User: Which surface does this antibody Fv cover on its target, a barstar (barnase inhibitor) domain-containing protein from Roseobacteraceae?

Target: MPGHFKVYAEHRLAFLKFSGAAHIDDCFEIVSALIASPEWCSEYAIFIDNSGVTTYTGDFEDLQRFCGHLTDTGAFENPRMDVVYYAPSDLSFGIARMTQQVLGPRFPFRIHVYRDAGPALAKLGLEGTDLAKCSTFA

Starting design: VH: QVQLQESGPGLVKPSQTLSLTCSFSGFSISAPNVQVGWIRQPSGKGLEWLAHISYRGRTYYNPSLKSRLTISKDTSKNQVSLKITSVTAADTAVYFCAHSHQFLFWIDYWGQGTLVTVSS VL: DIQMTQSTSSLSASVGDRVTITCRASQSIEELLNWYQQKPGKAVKLLIYYASSLQSGVPSRFSGSGSGTDYTLTISSLQQEDFATYFCQQAHLQPWTFGQGTKLEIK

Here is the predicted structure of the unmutated complex.
């Protein structure tokens, strides 16, 4: 159970959190569930908290296949969408940067990767909000 | 203790196939997230990445050399091999094997290198 | 391919000196820059990863900095064992590419 999401419509935000032993299939499942959520809008930012990830299974070709899945959904074509990773560990940072390298050339949205929570929240204007004070972000 | 040791022919004639083997101790080449591969250094020149193979056996090649390279592994011997076909004098170099983690963007262990000379 | 340039191929210094070695990329590599140390007859050693992170077991006198296209390796107080060749390497795009090296020699 390494991943879940919540939509915060008041912040125009989808919050995704991965922890423990993450698998590429969790990414497929989370994205499918996000797209199906009636609260989510393609204009919302996506914040991905990878701070809890301890292992990851999959390889570069699995990530290419995930990229094809995202293309097939048609839901990720908004150039104004910002995707922010909070990835403080060497492993979580490496996963986020590899994802950025694979997805960046293929999609119009922007991927930003931060090792510190403060800058990550600030990128989306969330510093000082009730969400930034929530235990989810602390 | 992690150790990587290259083995190669020393001298190869032009147009022949160069074969190299790397033996590993202190870890299994089939352990999760392990990637092993080859880097070379021509005399007085910089390092050039050649190829690597993942713990699942997926292969990755430098595009400029891909048509001439084959990387493979033998899990029972804990060894990885590289073949370079149709060698020329430009393939004269010190060849290093290397270890990395598939989700990290650096090489954490290197062998000491083996010199291969291509000469008639 | 991303070209990595180390403009200085050889640098002379004395024990105790502060030394800076530079590396430039042909395009932004977004801090995916590593530094390695090479000595004759020894395995190549990772010093710095992700531009500024110090590898475990590397002395604190080594540091890395930079962003975009311009990166530096600094040795704050040079020791006898630090005379070696130093390479930068980018991991932003495959194929991963290396600088040609900077040889640090005894003055």
């Amino acid at each position: 159970m390494p991943g879940h999401f919540k939509v915060y419509a008041e912040h125009r935000l989808a919050f995704l959190k991965f922890s423990g032993a993450a698998h590429i299939d969790d990414c497929f499942e989370i994205v499918s569930a996000l797209i199906a959520s009636p609260e989510w809008c393609s204009e919302y930012a996506i914040f991905i908290d990878n701070s809890g990830v301890t292992t990851y299974t999959g390889d570069f070709e699995d990530l290419q296949r995930f990229c094809g899945h995202l293309t097939d959904t048609g839901a990720f074509e908004n150039p104004r969408m910002d995707v922010v990773y909070y990835a403080p560990s060497d492993l979580s940072f490496g996963i986020a940067r590899m994802t950025q390298q694979v997805l960046g050339p293929r999609f119009p949205f922007r991927i930003h990767v931060y090792r510190d929570a403060g800058p990550a929240l600030a990128k989306l204007g969330l510093e000082g909000t009730d969400l930034a004070k929530c235990s989810t972000f602390a | 203790q992690v150790q990587l040791q290259e083995s190669g022919p020393g001298l190869v004639k032009p147009s022949q196939t160069l074969s190299l083997t790397c033996s590993f101790s202190g870890f299994s080449i089939s352990a999760p997230n392990v990637q092993v591969g080859w880097i070379r250094q021509p005399s007085g020149k910089g390092l050039e990445w050649l190829a690597h193979i993942s713990y699942r056996g997926r292969t990755y090649y430098n595009p400029s050399l891909k048509s001439r390279l084959t990387i493979s592994k033998d899990t029972s011997k804990n060894q990885v091999s590289l073949k370079i076909t149709s060698v020329t004098a430009a393939d004269t170099a010190v060849y290093f094997c290397a270890h990395s983690h598939q989700f990290l963007f650096w090489i954490d262990y290197w062998g000491q290198g083996t010199l291969v000379t291509v000469s008639s | 391919d991303i070209q990595m340039t180390q403009s200085t191929s050889s640098l002379s210094a004395s024990v105790g000196d502060r030394v800076t070695i530079t590396c430039r990329a042909s395009q932004s590599i977004e801090e995916l820059l590593n530094w390695y140390q090479q000595k004759p007859g020894k395995a190549v050693k990772l010093l710095i990863y992700y531009a500024s992170s110090l590898q475990s077991g590397v002395p604190s006198r080594f540091s890395g900095s930079g962003s975009g296209t311009d990166y530096t390796l600094t040795i704050s107080s040079l020791q006898q064992e630090d005379f070696a060749t130093y390479f930068c390497q980018q991991a932003h795009l495959q194929p991963w590419t290396f600088g040609q090296g900077t040889k640090l020699e005894i003055k």

Advisor: It covers an acidic stretch, target Asp59, Glu61 and Asp62, and a helix running from Asp90 past Phe93, Arg97 and Met98 to Gln101. Heavy-chain CDR-H2 faces the acids, CDR-H3 spans both regions, and the light chain meets the helix. Numbering is sequential along each chain. All structures and outcomes here are computed from modelled interfaces rather than measured.

User: What does heavy-chain p.Pro32Glu do in the first trial?

Advisor: It ranks about the same, so the starting design stays. The CDR-H1 proline has no persistent target contact, and glutamate only grazes target Tyr56 and Thr57.

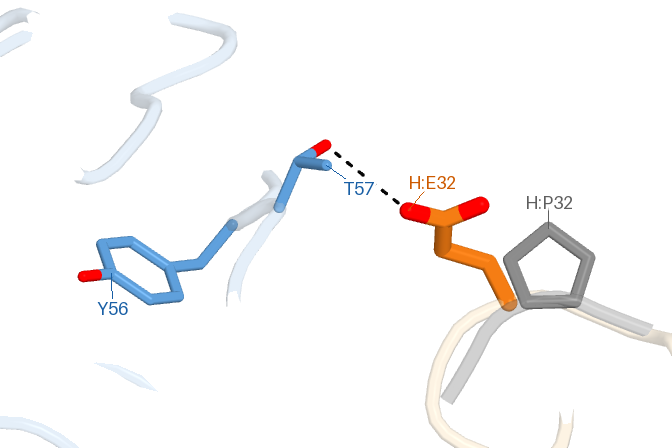
Heavy-chain p.Pro32Glu beside target Tyr56 and Thr57, with the old side chain gray, the new one orange and target residues blue. Throughout, dashed lines are the polar contacts of just the one model drawn; a bond that most other predictions lack is treated as absent in the text.

User: And light-chain p.Gln94Met?

Advisor: The predicted effect is negative, and the mutation is dropped. Neither side chain at this CDR-L3 position holds a target contact. Heavy-chain Arg58 loses its salt bridge to target Asp59, so the cost may be indirect.

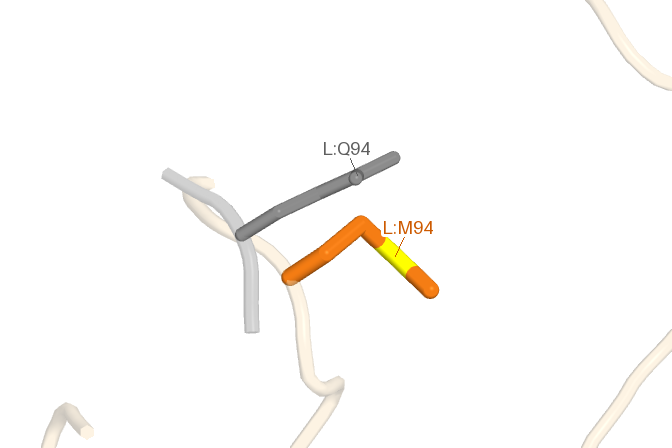
Light-chain p.Gln94Met, with no target residue near enough to draw.

User: How does light-chain p.Ala91Ser fare?

Advisor: It ranks far worse. The alanine backbone in CDR-L3 hydrogen-bonds to target Gln101, but with serine the antibody cannot be placed reliably. The site may have little tolerance for an added hydroxyl.

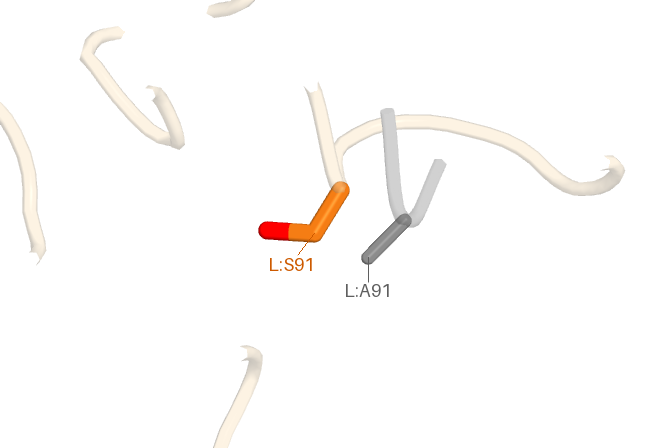
Light-chain p.Ala91Ser, with no target residue within drawing range.

User: What about heavy-chain p.Pro32Glu + p.Gln102Ile + light-chain p.Gln55Ala?

Advisor: This ranks better and becomes the best design so far. Heavy-chain Glu32 now hydrogen-bonds to target Thr57. In CDR-H3, Ile102 gives up glutamine's hydrogen bond to the target Gly58 backbone, still rests against Asp59 and reaches Met98, a natural partner for a nonpolar side chain. Light-chain position 55 has no lasting contact either way. Glu32 alone makes little difference, which suggests the other mutations matter, but their shares cannot be separated.

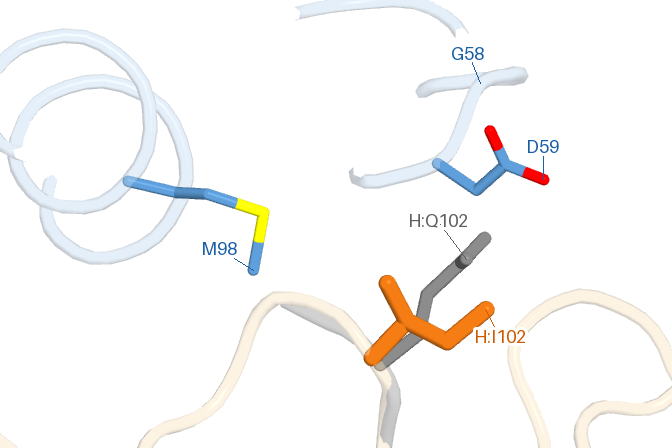
Heavy-chain p.Gln102Ile with target Gly58, Asp59 and Met98.

User: From there, what comes of heavy-chain p.His101Trp + light-chain p.Ser53Trp?

Advisor: The predicted effect is strongly negative. Heavy-chain His101 only brushes target Leu91, as light-chain Ser53 does target Arg115, and the mutant yields no trustworthy complex. The bulky rings may crowd the interface, though either could be responsible.

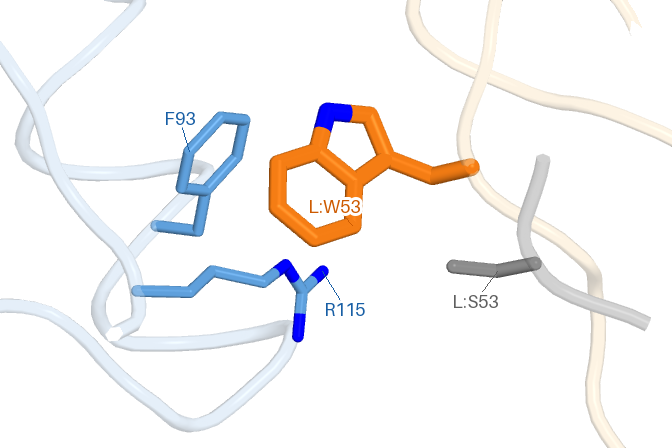
Light-chain p.Ser53Trp with target Phe93 and Arg115.

User: And heavy-chain p.Phe105Gly + light-chain p.Leu32Phe?

Advisor: The pair ranks far worse. Heavy-chain Phe105 lies against target Gly94, Arg97, Met98 and Gln101, with light-chain Leu32 also against Arg97. The mutant's placement is uncertain. Stripping the ring from the helix surface is a plausible cause, but the larger light-chain residue may contribute.

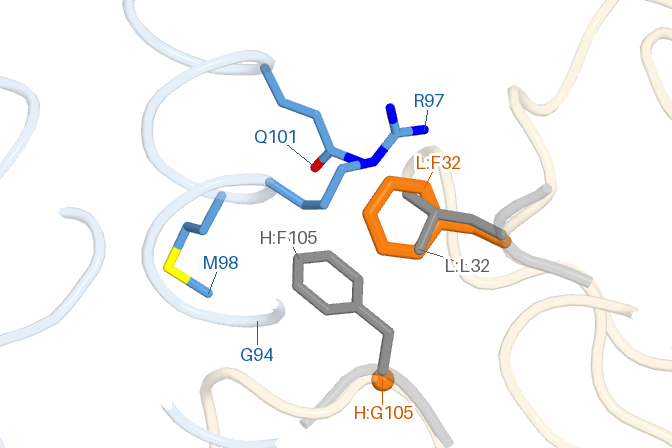
Heavy-chain p.Phe105Gly + light-chain p.Leu32Phe with target Gly94, Arg97, Met98 and Gln101.

User: What happens with heavy-chain p.Leu104Arg + light-chain p.Tyr50Pro?

Advisor: It ranks worse. Heavy-chain Leu104 sits against target Asp90, whereas arginine hardly reaches it and forms no salt bridge despite the opposite charge. In CDR-L2, proline keeps tyrosine's contact with target Phe93 and adds a backbone hydrogen bond to Arg115. The lost leucine packing may outweigh that gain.

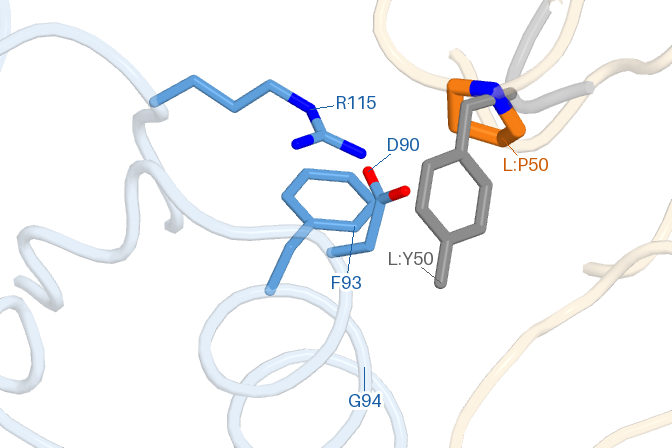
Light-chain p.Tyr50Pro with target Asp90, Phe93, Gly94 and Arg115.

User: How about heavy-chain p.Tyr60Thr + light-chain p.Tyr50Asp?

Advisor: The predicted effect is negative. Heavy-chain position 60 loses a faint contact with target Phe60. Light-chain Asp50 trades packing against target Phe93 for a salt bridge to Arg115, but lies close to Asp90, where repulsion may offset the benefit. Heavy-chain Arg58 also lets go of target Asp59.

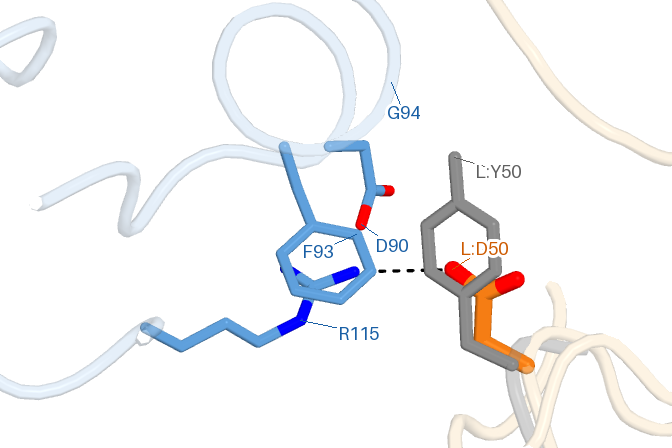
Light-chain p.Tyr50Asp with target Asp90, Phe93, Gly94 and Arg115.

User: What does heavy-chain p.Arg58Ser + p.Phe105Tyr do?

Advisor: It ranks better, and both mutations are carried forward. Heavy-chain Ser58 replaces salt bridges to target Asp59 and Glu61 with hydrogen bonds. Heavy-chain Tyr105 keeps its ring against target Gly94 and Arg97, gives up packing with Met98 and Gln101, and hydrogen-bonds to the Gly94 and Met98 backbone.

Heavy-chain Ser54 also gains a hydrogen bond to target Asp59, and heavy-chain Glu32 and Tyr55 bond to the target backbone at Thr57 and Gly58. The smaller serine may let CDR-H2 settle closer, but neither mutation is tested alone.

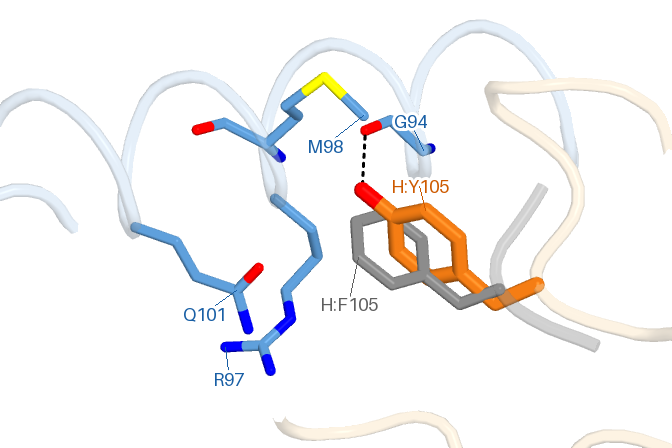
Heavy-chain p.Phe105Tyr with target Gly94, Arg97, Met98 and Gln101.

User: And heavy-chain p.Tyr55Leu + p.His101Leu + light-chain p.Tyr50Val?

Advisor: This trial ranks far worse. Beforehand, heavy-chain Tyr55 bonds to the target Gly58 backbone, while the other two residues merely skim the target. Afterwards no dependable arrangement emerges, so the contacts cannot show which nonpolar replacement is costly.

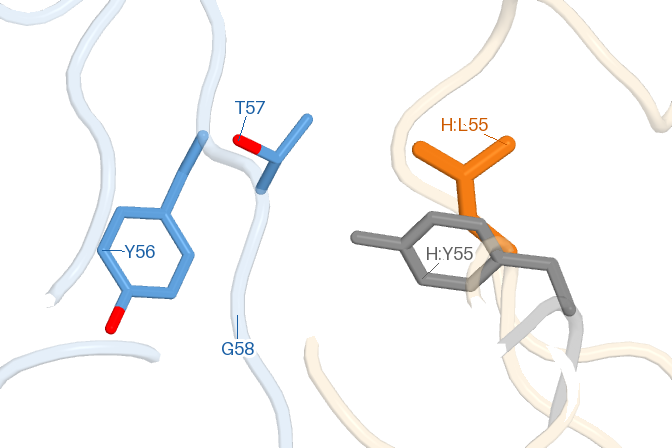
Heavy-chain p.Tyr55Leu with target Tyr56, Thr57 and Gly58.

User: What is the effect of heavy-chain p.Arg56Lys?

Advisor: It is predicted to be negative. Lysine preserves the salt bridge to target Asp62 and the packing against Gly58 and Asp59, but no longer packs against Asp62. Arginine's broad, flat end group seems to offer more than charge.

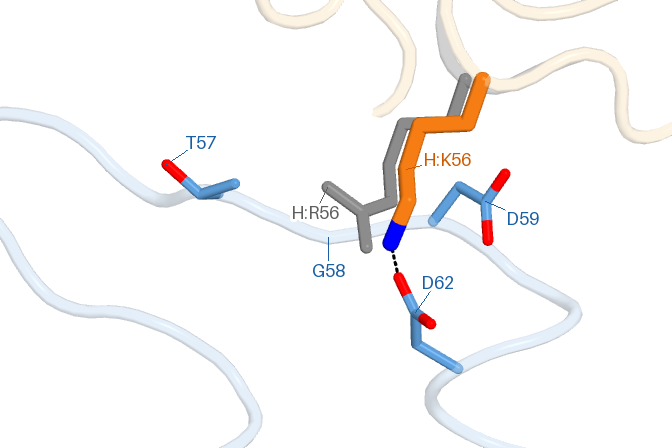
Heavy-chain p.Arg56Lys with target Thr57, Gly58, Asp59 and Asp62.

User: And heavy-chain p.Arg56Ser?

Advisor: Serine also ranks worse, so arginine stays. It hydrogen-bonds to target Asp59 and removes a positive charge near Arg65, but loses contact with Gly58 and Asp62. Both replacements give up packing against target Asp62, which suggests that fit matters.

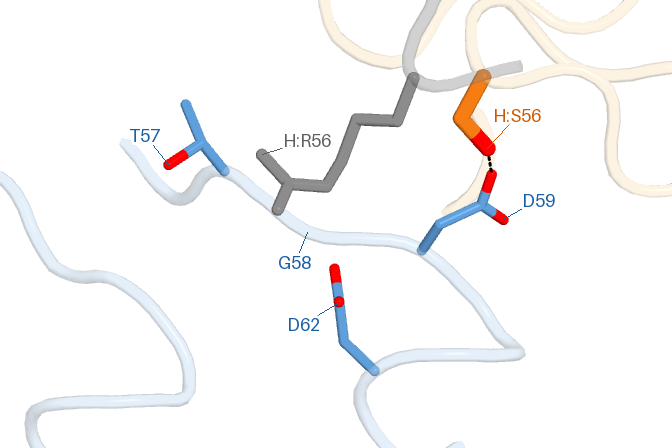
Heavy-chain p.Arg56Ser with target Thr57, Gly58, Asp59 and Asp62.

User: What does light-chain p.Gln94Met do on the best design so far?

Advisor: Here the predicted effect is positive, and it is kept. The position still has no persistent target contact, but packing appears elsewhere: heavy-chain Glu32 against target Thr57, heavy-chain Trp106 against target Asp90, and light-chain Leu32 against target Arg97. Since the same mutation ranks worse on the starting design, its effect looks indirect and dependent on the surrounding sequence.

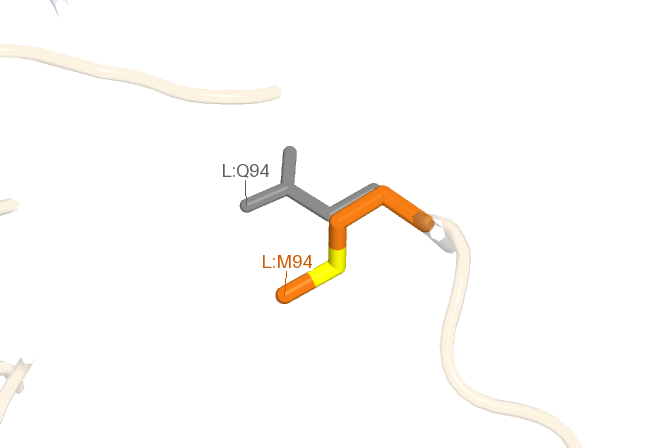
Light-chain p.Gln94Met, with no target residue close enough to show.

User: How does heavy-chain p.His101Trp + light-chain p.Tyr50Gly + p.His92Asp compare?

Advisor: It ranks far worse. Light-chain Asp92 exchanges histidine's packing and hydrogen bonds with target Arg97 for a salt bridge, and bonds to Gln101. The other two positions lose their glancing contacts, and heavy-chain Arg56 stops packing against target Asp62. Both trials containing heavy-chain Trp101 fare badly, although neither isolates it.

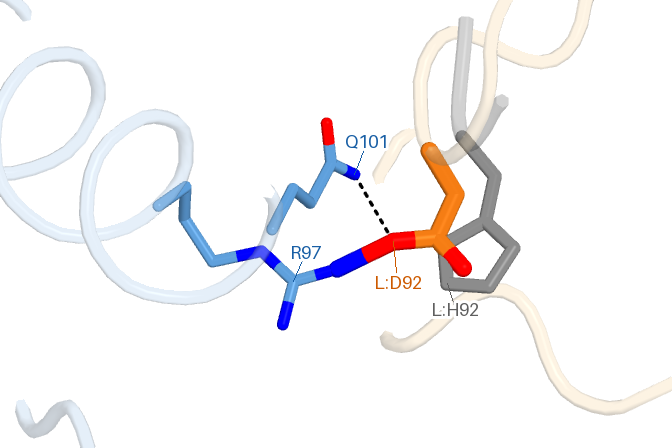
Light-chain p.His92Asp with target Arg97 and Gln101.

User: What about heavy-chain p.Glu32Val + p.Ser54Lys + p.Leu104Tyr?

Advisor: A large negative effect is predicted. The replaced residues respectively bond to target Thr57, bond to Asp59 and rest against Asp90. The mutant has no convincing placement, and disturbing any of those contacts could be the reason.

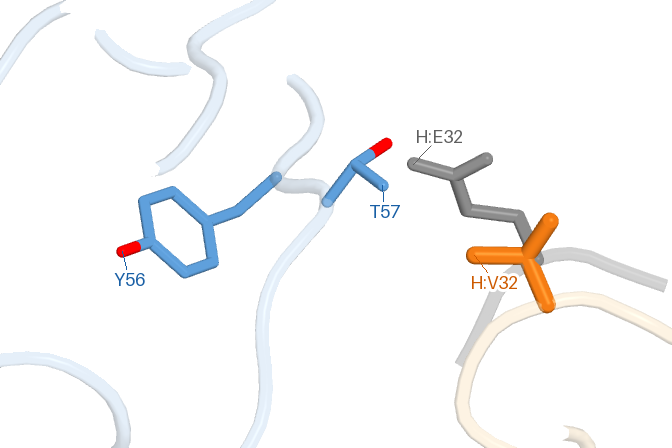
Heavy-chain p.Glu32Val with target Tyr56 and Thr57.

User: And heavy-chain p.Leu104Thr?

Advisor: It ranks far worse. The shorter, more polar threonine loses leucine's contact with target Asp90. Heavy-chain Arg56 also loses its packing against target Asp62, and light-chain His92 its backbone hydrogen bond to target Arg97. Leucine may therefore help seat the wider interface.

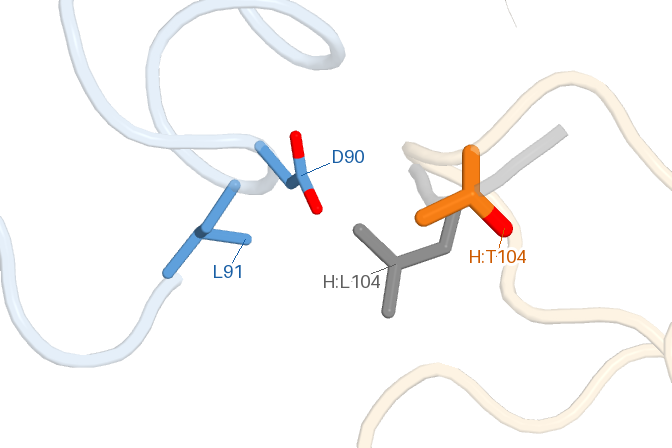
Heavy-chain p.Leu104Thr with target Asp90 and Leu91.

User: Which design is best overall?

Advisor: The one carrying heavy-chain p.Pro32Glu + p.Arg58Ser + p.Gln102Ile + p.Phe105Tyr + light-chain p.Gln55Ala + p.Gln94Met. It ranks far better than the start, and its interface is predicted with confidence.

Final design: VH: QVQLQESGPGLVKPSQTLSLTCSFSGFSISAENVQVGWIRQPSGKGLEWLAHISYRGSTYYNPSLKSRLTISKDTSKNQVSLKITSVTAADTAVYFCAHSHIFLYWIDYWGQGTLVTVSS VL: DIQMTQSTSSLSASVGDRVTITCRASQSIEELLNWYQQKPGKAVKLLIYYASSLASGVPSRFSGSGSGTDYTLTISSLQQEDFATYFCQQAHLMPWTFGQGTKLEIK

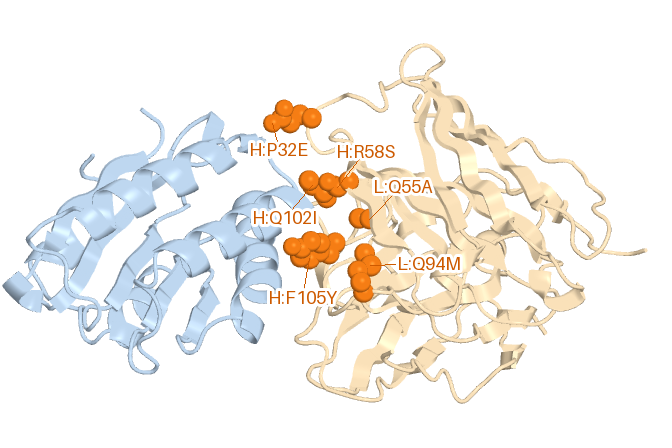
The whole final complex, with the target pale blue, the binder pale orange and side chains that differ from the start as orange spheres.

User: What does this target want from a binder?

Advisor: Around the acidic stretch, the predictions favor heavy-chain Arg56 against target Asp62, supported by hydrogen bonds: small hydroxyl side chains at heavy-chain 54 and 58 for target Asp59 and Glu61, and heavy-chain Glu32, Asn33 and Tyr55 for the adjoining target backbone.

In CDR-H3 they favor nonpolar and aromatic side chains: Ile102 by target Asp59, Phe103 among target Tyr56, Leu91, Ile95 and Met98, Leu104 and Trp106 against target Asp90, and Tyr105 bonded to the helix backbone. Light-chain Glu30, Leu32 and His92 surround target Arg97 with opposite charge, packing and hydrogen bonds. Light-chain Met94 is favored only in the later background.

The predictions argue most directly against lysine or serine at heavy-chain 56, threonine at heavy-chain 104 and serine at light-chain 91. Replacing heavy-chain His101 or light-chain Tyr50, or removing the ring at heavy-chain 105, also looks unfavorable, though only combined mutations show this. They do not favor designs that give up close packing to gain a salt bridge.